Variants of a minibinder against archaeal methylmalonyl-CoA epimerase

Target, methylmalonyl-CoA epimerase: MTNGTVNHIGIATLSLDKSEELWSKLGFSPSVDQINQEQGVKIRYMEGMGRTRIELLEPIDEESPVGRFIESSGPGVQQIAVNVADIKSTISELTEIGVRMVSDDPIIGSEGHRIAFIHPSSAGGVLIELVESSK

Starting binder: PNELREELRRQLQEFADYHYSQGNDSVKDIVRFFERLYLSDDVTDVTEEEFRDAIGLLNTIDDILRTS

Structure prediction before any mutation:
Amino acid sequence: MTNGTVNHIGIATLSLDKSEELWSKLGFSPSVDQINQEQGVKIRYMEGMGRTRIELLEPIDEESPVGRFIESSGPGVQQIAVNVADIKSTISELTEIGVRMVSDDPIIGSEGHRIAFIHPSSAGGVLIELVESSK
Amino acid sequence: PNELREELRRQLQEFADYHYSQGNDSVKDIVRFFERLYLSDDVTDVTEEEFRDAIGLLNTIDDILRTS
Repeated sequence: MTNGTVNHIGIATLSLDKSEELWSKLGFSPSVDQINQEQGVKIRYMEGMGRTRIELLEPIDEESPVGRFIESSGPGVQQIAVNVADIKSTISELTEIGVRMVSDDPIIGSEGHRIAFIHPSSAGGVLIELVESSK
Repeated sequence: PNELREELRRQLQEFADYHYSQGNDSVKDIVRFFERLYLSDDVTDVTEEEFRDAIGLLNTIDDILRTS
């Protein structure tokens, strides 16, 4: 279990290339683009010396979830994903101290990992994703 | 206010329809969360800004469930 580790920070942008300029000057290196045509999004990870990745998300389709996020909220930080070792225990502990969870039970994410969401009202306006790490 | 409420309702229905069609019954708790917090008949004090934030939230969650 790794306490206090960030998996990635998702950043919605109108332009991967423009956003990359800053991250590259800060010492991050771009990955190969991942294109999800069904979701209408192009993803470029910016990776530094640490394990945290910056996930840049550019809509290909303005009606995609990323496109709709930008329409409603503007470009910017979409969410922060935090690694947890035991997601059920973590949800229980957070609930005990009054943290608002979007759901009380873990959900199966797209990669098969259990995930959960902390409502932004408990996190200063930022959506926090908990991602259970099996290893 | 009513326009954004109806827009949230519409997008939540699309979210539910898509994920249920993919066999993702696990999203039912998310759907209930949005219904209870923003859309149920006894919820009458949600502001325009709060609806806009809820739309952004729903779409972030949808993106995560589909792409990351």

Every structure and binding outcome here is computed rather than measured.

Variant 1. Problem: Does the binder edit p.Ile64Gln cost us anything in binding? Solution: Yes, predicted binding weakens. In helix 3, Ile64 rests against target Gln79 and Phe117, whereas the glutamine variant cannot be placed reliably. A polar amide probably suits that aromatic neighbour poorly. The start remains the running best.

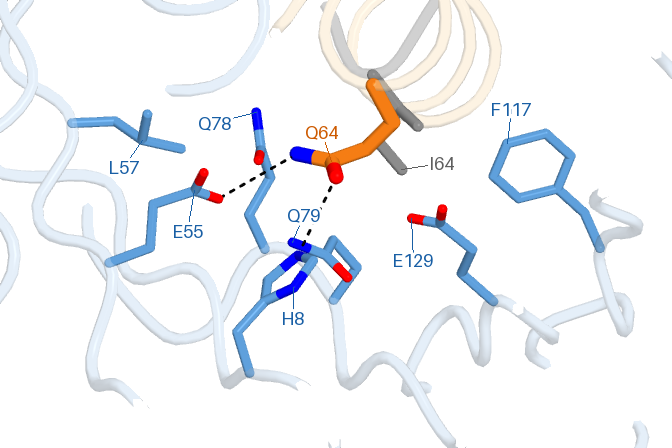
The edit p.Ile64Gln, old side chain gray and new orange, with target residues including Gln79 and Phe117 in blue. Dashes in these pictures mark polar contacts in a single prediction; the text counts only contacts that most of the models share.

Variant 2. Problem: How does p.Asn59Gln + p.Leu65Met affect binding strength? Solution: Predicted strength is about the same. Gln59 largely gives up asparagine's contacts with target Pro65, Arg68 and Phe69, while Met65 settles against target Ile107 and Phe117, which leucine only grazes. These changes may cancel out. Neither edit is kept.

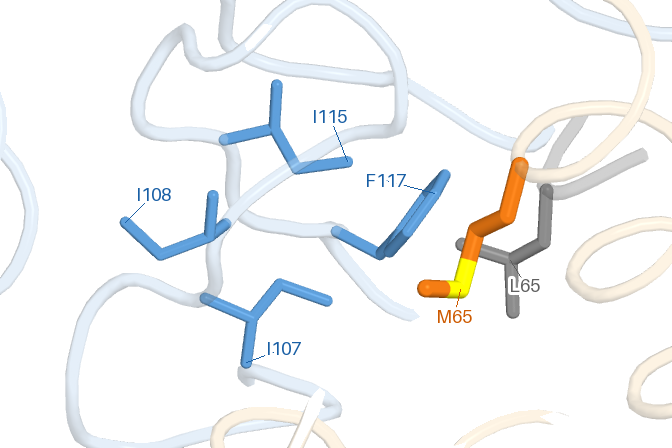
The edit p.Leu65Met beside target Ile107, Ile115 and Phe117.

Variant 3. Problem: Does p.Asp29Leu + p.Leu37Glu disrupt association with the target? Solution: No, modelled association is greatly promoted. In helix 2, Leu29 removes a negative charge near target Asp105 and lies against that residue and Ser103. Glu37 turns a packing contact with target Arg100 into a salt bridge. Both plausibly improve charge matching, though neither is tested alone. This becomes the running best.

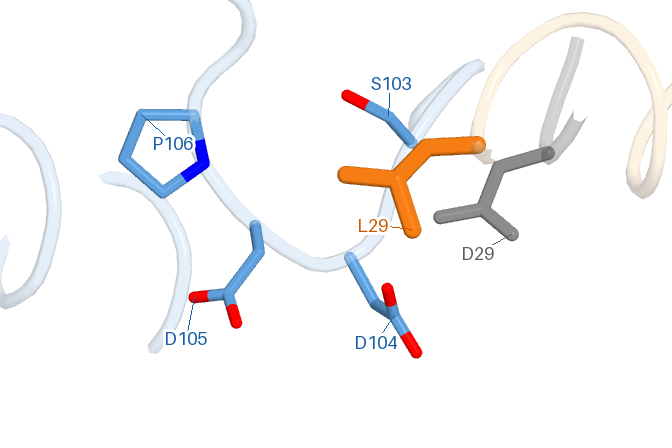
The edit p.Asp29Leu beside target Ser103, Asp104 and Asp105.

Variant 4. Problem: Does p.Ile61Lys + p.Asp62Asn cost any binding? Solution: Yes, much of the predicted binding is lost. Ile61 contacts target Phe117, while Asp62 only brushes target Gln39. The variant has no dependable pose, but a charge in a nonpolar contact seems the likelier cause. The running best stands.

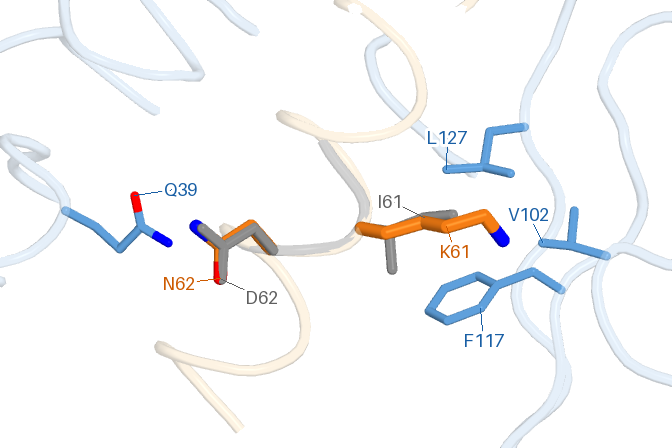
The edits p.Ile61Lys + p.Asp62Asn, overlaid on the earlier pose, with target Gln39, Val102 and Phe117.

Variant 5. Problem: What is the impact of p.Ser26Ile on binding strength? Solution: Predicted strength decreases sharply. Ser26, in helix 2, sits against target Ile107 and hydrogen bonds to the backbone of target Ile108. Isoleucine is bulkier and lacks the hydroxyl, which may explain why no convincing complex emerges. The edit is dropped.

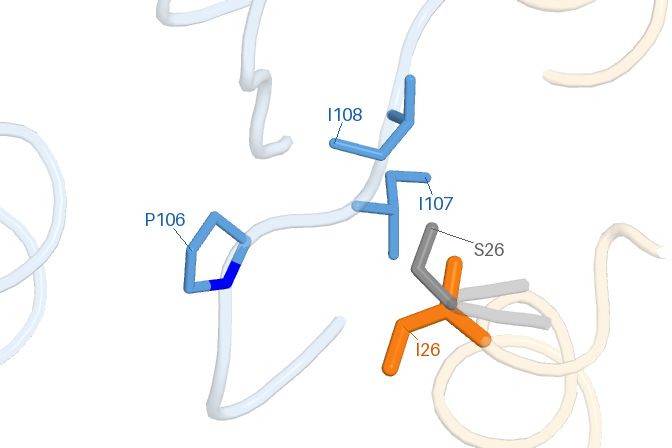
The edit p.Ser26Ile beside target Pro106, Ile107 and Ile108.

Variant 6. Problem: Does p.Ser26Leu + p.Ile30Asn disrupt association? Solution: Yes, modelled association is severely disrupted. Leu26 still meets target Ile107 but loses the backbone hydrogen bond. Asn30 only skims target Val102 and Ile107, where isoleucine packs. Either loss could be responsible, and neither edit is kept.

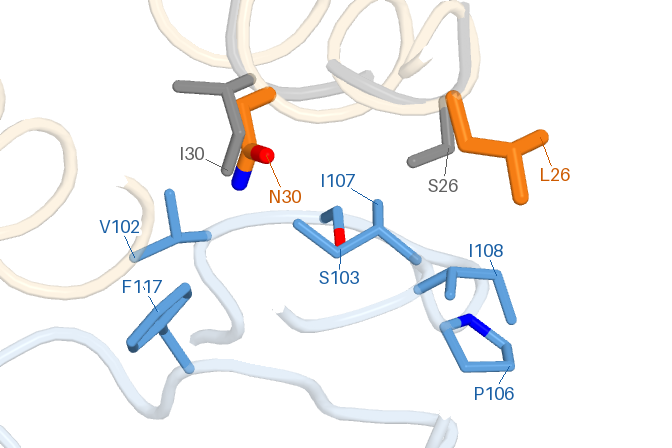
The edits p.Ser26Leu + p.Ile30Asn with target Val102, Ile107 and Ile108.

Variant 7. Problem: Does p.Leu29His cost us anything in binding? Solution: No, it gains predicted binding. His29 lies against target Asp105 and Ile107, where leucine meets Ser103 and Asp105. Its polar ring may suit this acidic edge better. Elsewhere, binder Ile30 reaches target Phe117, Phe33 regains target Arg100, and Asp63 hydrogen bonds to target Gln39. This becomes the running best.

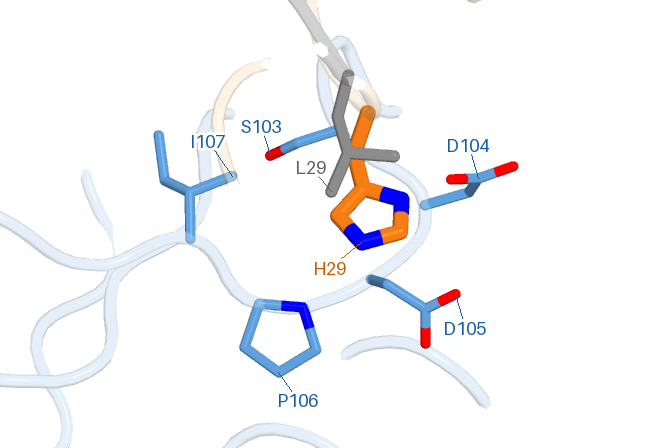
The edit p.Leu29His beside target Ser103, Asp105 and Ile107.

Variant 8. Problem: How does p.Tyr18Ile + p.Ser68Asn affect binding strength? Solution: Predicted strength falls steeply. In helix 1, Ile18 loses tyrosine's faint contact with target Glu38. Terminal Asn68 gains a backbone hydrogen bond with target Ser110, but hydrogen bonds elsewhere, to target Arg68 and Gln39, disappear. Contacts at the edited positions do not explain so large a fall. The running best stands.

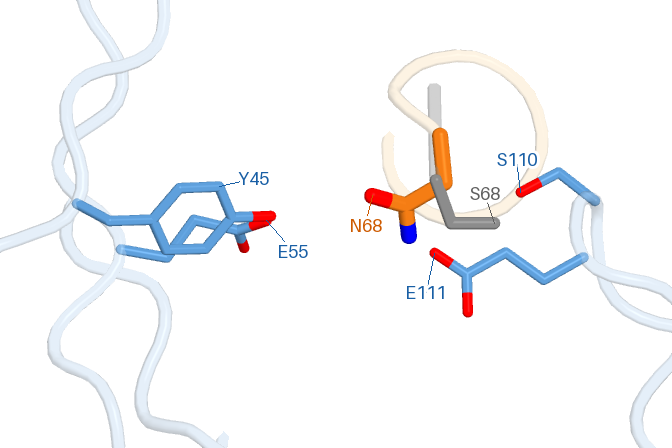
The edit p.Ser68Asn beside target Ser110 and Glu111.

Variant 9. Problem: Does p.Arg66Tyr disrupt association? Solution: Yes, modelled association weakens. Arg66, in helix 3, forms a salt bridge with target Glu38 and leans on target Gln39. Tyrosine touches both but has no charge to offer. The missing bridge may contribute, along with lost contacts to target Arg68, Arg100 and His119. Arginine stays.

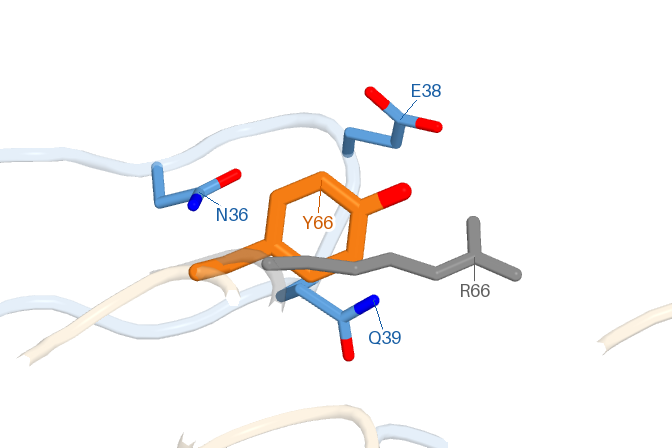
The edit p.Arg66Tyr beside target Asn36, Glu38 and Gln39.

Variant 10. Problem: Does p.Tyr18Val + p.Val27Ser cost any binding? Solution: Yes, the predicted loss is large. Val18 loses a marginal contact with target Glu38, and position 27 only grazes target Ile107 either way. Hydrogen bonds to target Ile108 and Gln39 vanish elsewhere, so the smaller side chains may act indirectly by unsettling the binder's own packing. Neither is kept.

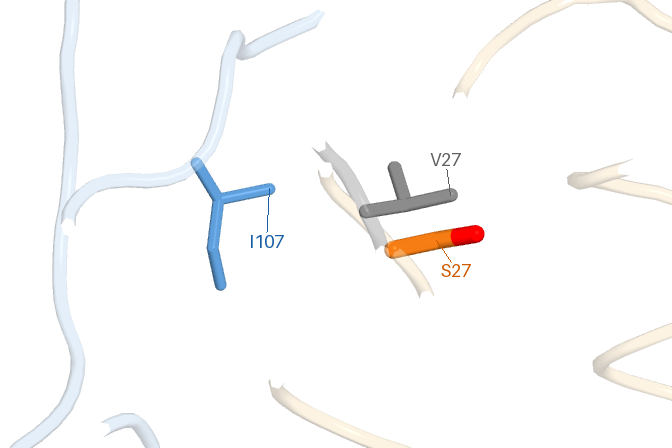
The edit p.Val27Ser beside target Ile107.

Variant 11. Problem: What is the impact of p.Phe33Tyr + p.Arg66Glu on binding strength? Solution: Predicted strength decreases. Phe33, in helix 2, covers target Arg100, Met101, Val102 and His119; tyrosine hydrogen bonds to Arg100 but packs only against Val102. Glu66 gains a backbone hydrogen bond with target Asn36 yet forfeits the bridge to target Glu38. Either trade could be unfavorable. The running best stands.

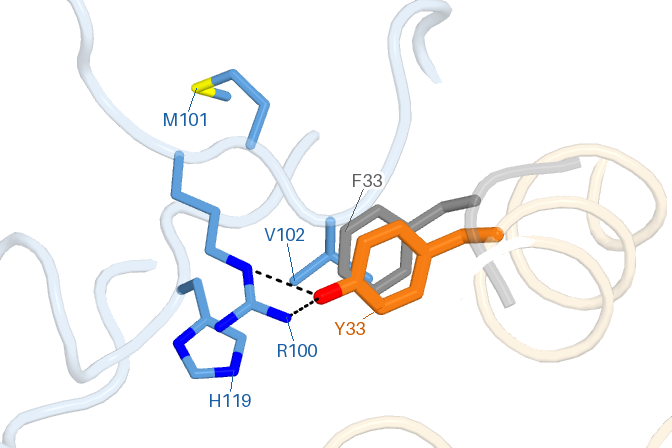
The edit p.Phe33Tyr with target Arg100, Met101, Val102 and His119.

Variant 12. Problem: Does p.Ser26Phe + p.Glu37Gln disrupt association? Solution: Yes, modelled association suffers badly, leaving the pose uncertain. The edits remove the hydroxyl that bonds to target Ile108 and the charge that pairs with target Arg100. Variant 5 suggests that replacing the serine could be enough by itself. Both are dropped.

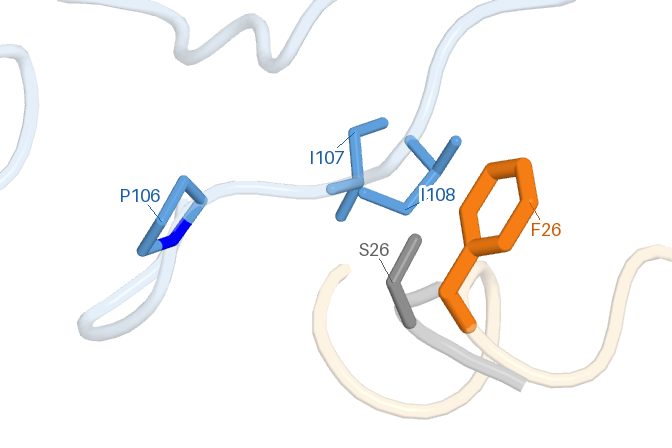
The edit p.Ser26Phe beside target Pro106, Ile107 and Ile108.

Variant 13. Problem: Does p.Ile30Leu + p.Leu65Pro cost us anything in binding? Solution: Yes, predicted binding drops greatly. Leu30 retains target Ile107 and Phe117 but loses Val102. Pro65 meets target Ile107 as leucine does, yet lacks a backbone amide hydrogen and may distort helix 3. Their effects cannot be separated, and neither is kept.

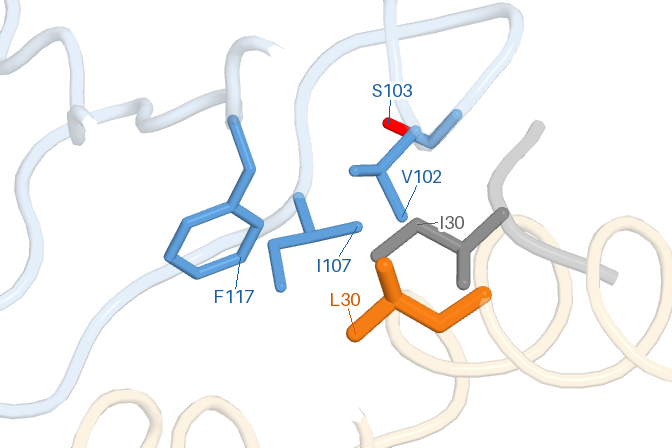
The edit p.Ile30Leu with target Val102, Ile107 and Phe117.

Variant 14. Problem: How does p.His29Leu + p.Ser68His affect binding strength? Solution: Predicted strength decreases. His68 engages target His8, Glu55, Ser110 and Glu111, where serine makes only glancing contacts, and Leu29 keeps target Asp105 and Ile107. However, the contacts gained elsewhere in variant 7 disappear, suggesting that reverting position 29 outweighs any benefit at the tail. The running best stands.

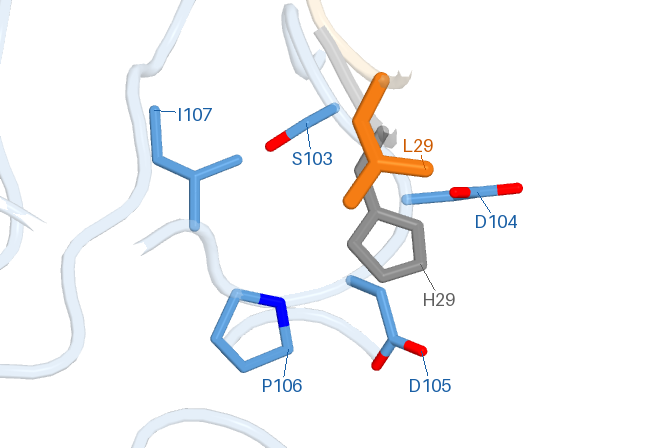
The edit p.His29Leu beside target Asp105 and Ile107.

Variant 15. Problem: Does p.Ile61Phe + p.Leu65Ser disrupt association? Solution: Yes, modelled association is severely disrupted, with no trustworthy pose. In the running best, Ile61 fits against target Val102 and Phe117, and Leu65 against target Ile107. Phenylalanine may crowd the first site, while serine offers little nonpolar surface at the second. Both are dropped.

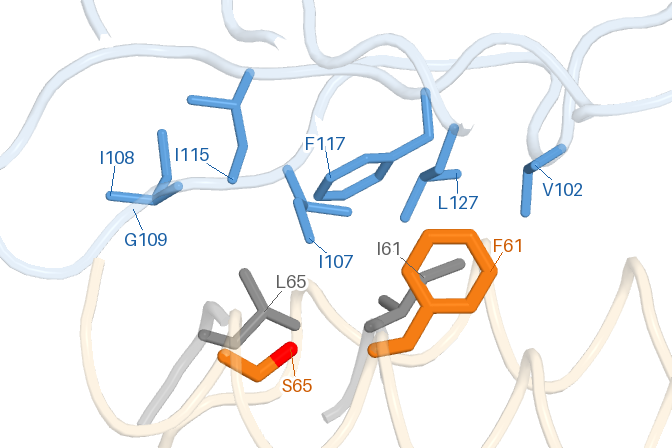
The edits p.Ile61Phe + p.Leu65Ser with target Val102, Ile107 and Phe117.

Variant 16. Problem: Does p.Ser26Met + p.Leu65Lys cost any binding? Solution: Yes, the predicted cost is heavy, and the binder's placement becomes unclear. Methionine cannot reproduce serine's hydrogen bond to target Ile108, and lysine would bring a charge beside nonpolar target Ile107. Both plausibly hurt, and neither is kept.

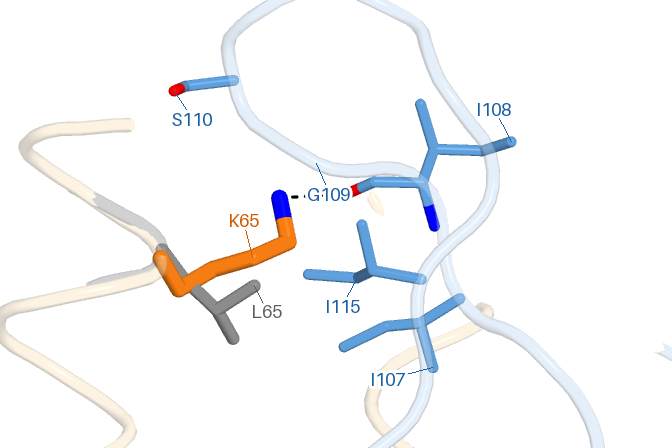
The edit p.Leu65Lys with target Ile107, Ser110 and Ile115.

Variant 17. Problem: What is the impact of p.Tyr18Arg + p.Ile61Val on binding strength? Solution: Predicted strength decreases. Arg18 finds no lasting partner, although tyrosine brushes target Glu38. The shorter Val61 keeps target Phe117 but misses Val102, and binder Arg66 loses its salt bridge. Looser packing may contribute, but neither edit is isolated. The running best stands.

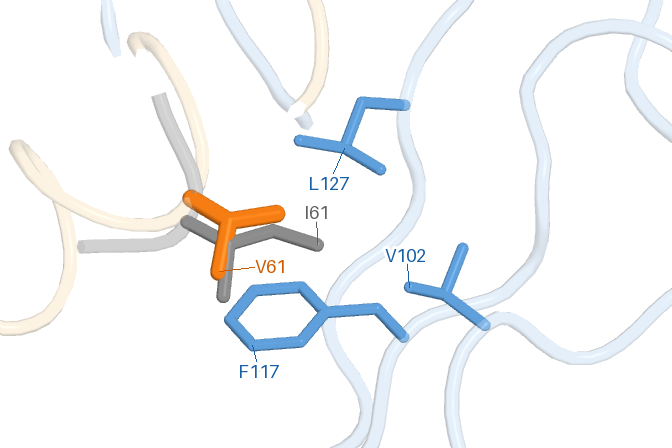
The edit p.Ile61Val with target Val102, Phe117 and Leu127.

Variant 18. Problem: Does p.His29Pro + p.Asp63Phe disrupt association? Solution: No, modelled association is promoted. Phe63 exchanges aspartate's hydrogen bonds to target Gln39 and Gln78 for packing across target Gln39, Val41, Leu57, Pro65 and Val66. Pro29 keeps target Asp105 and trades target Ile107 for Ser103. An aromatic ring covering a largely nonpolar patch is a plausible reason, though the credit belongs to the pair. Both are carried forward.

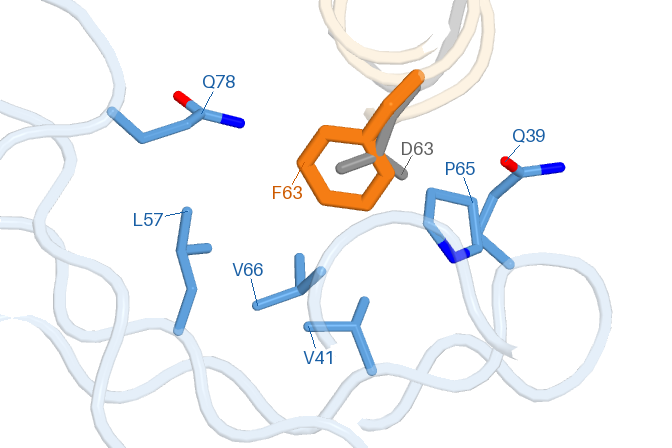
The edit p.Asp63Phe with target Gln39, Val41, Leu57, Pro65 and Val66.

The overall best is variant 18, predicted to bind far better than the start, from which it differs by p.Asp29Pro + p.Leu37Glu + p.Asp63Phe.

Final binder: PNELREELRRQLQEFADYHYSQGNDSVKPIVRFFEREYLSDDVTDVTEEEFRDAIGLLNTIDFILRTS

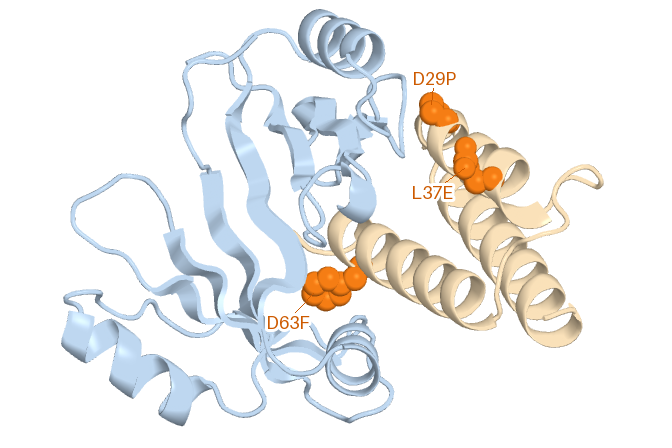
The final complex, target pale blue and binder pale orange, with side chains that differ from the start as orange spheres.

The predictions favor an interface carried by binder helices 2 and 3. On helix 2, they favor a small hydrogen-bonding serine at 26 for the backbone of target Ile108, isoleucine at 30 against target Val102, Ile107 and Phe117, and phenylalanine at 33 across target Arg100 to Val102 and His119. Charge matching also appears useful, with glutamate at 37 facing target Arg100 and no acid at 29 beside target Asp105. Histidine outperforms leucine at 29, while proline is tested only alongside Phe63.

On helix 3, the predictions favor isoleucines at 61 and 64 around target Phe117 and, probably, an aromatic ring at 63 over target Val41, Leu57 and Val66. Binder Leu57 and Thr60 also contact target Leu127 but are never varied. Leucine or perhaps methionine suits 65, and arginine is preferred at 66, although its salt bridge is absent from the final model.

The predictions argue against bulky residues at 26 and glutamine at 64. Evidence from paired edits also discourages polar residues at 30, 61 or 65, resizing Ile61, proline at 65, and replacing Tyr18 despite its scant contact with the target. Extra hydrogen bonds at the binder's tail do not rescue either variant that gains them through an edit at 68.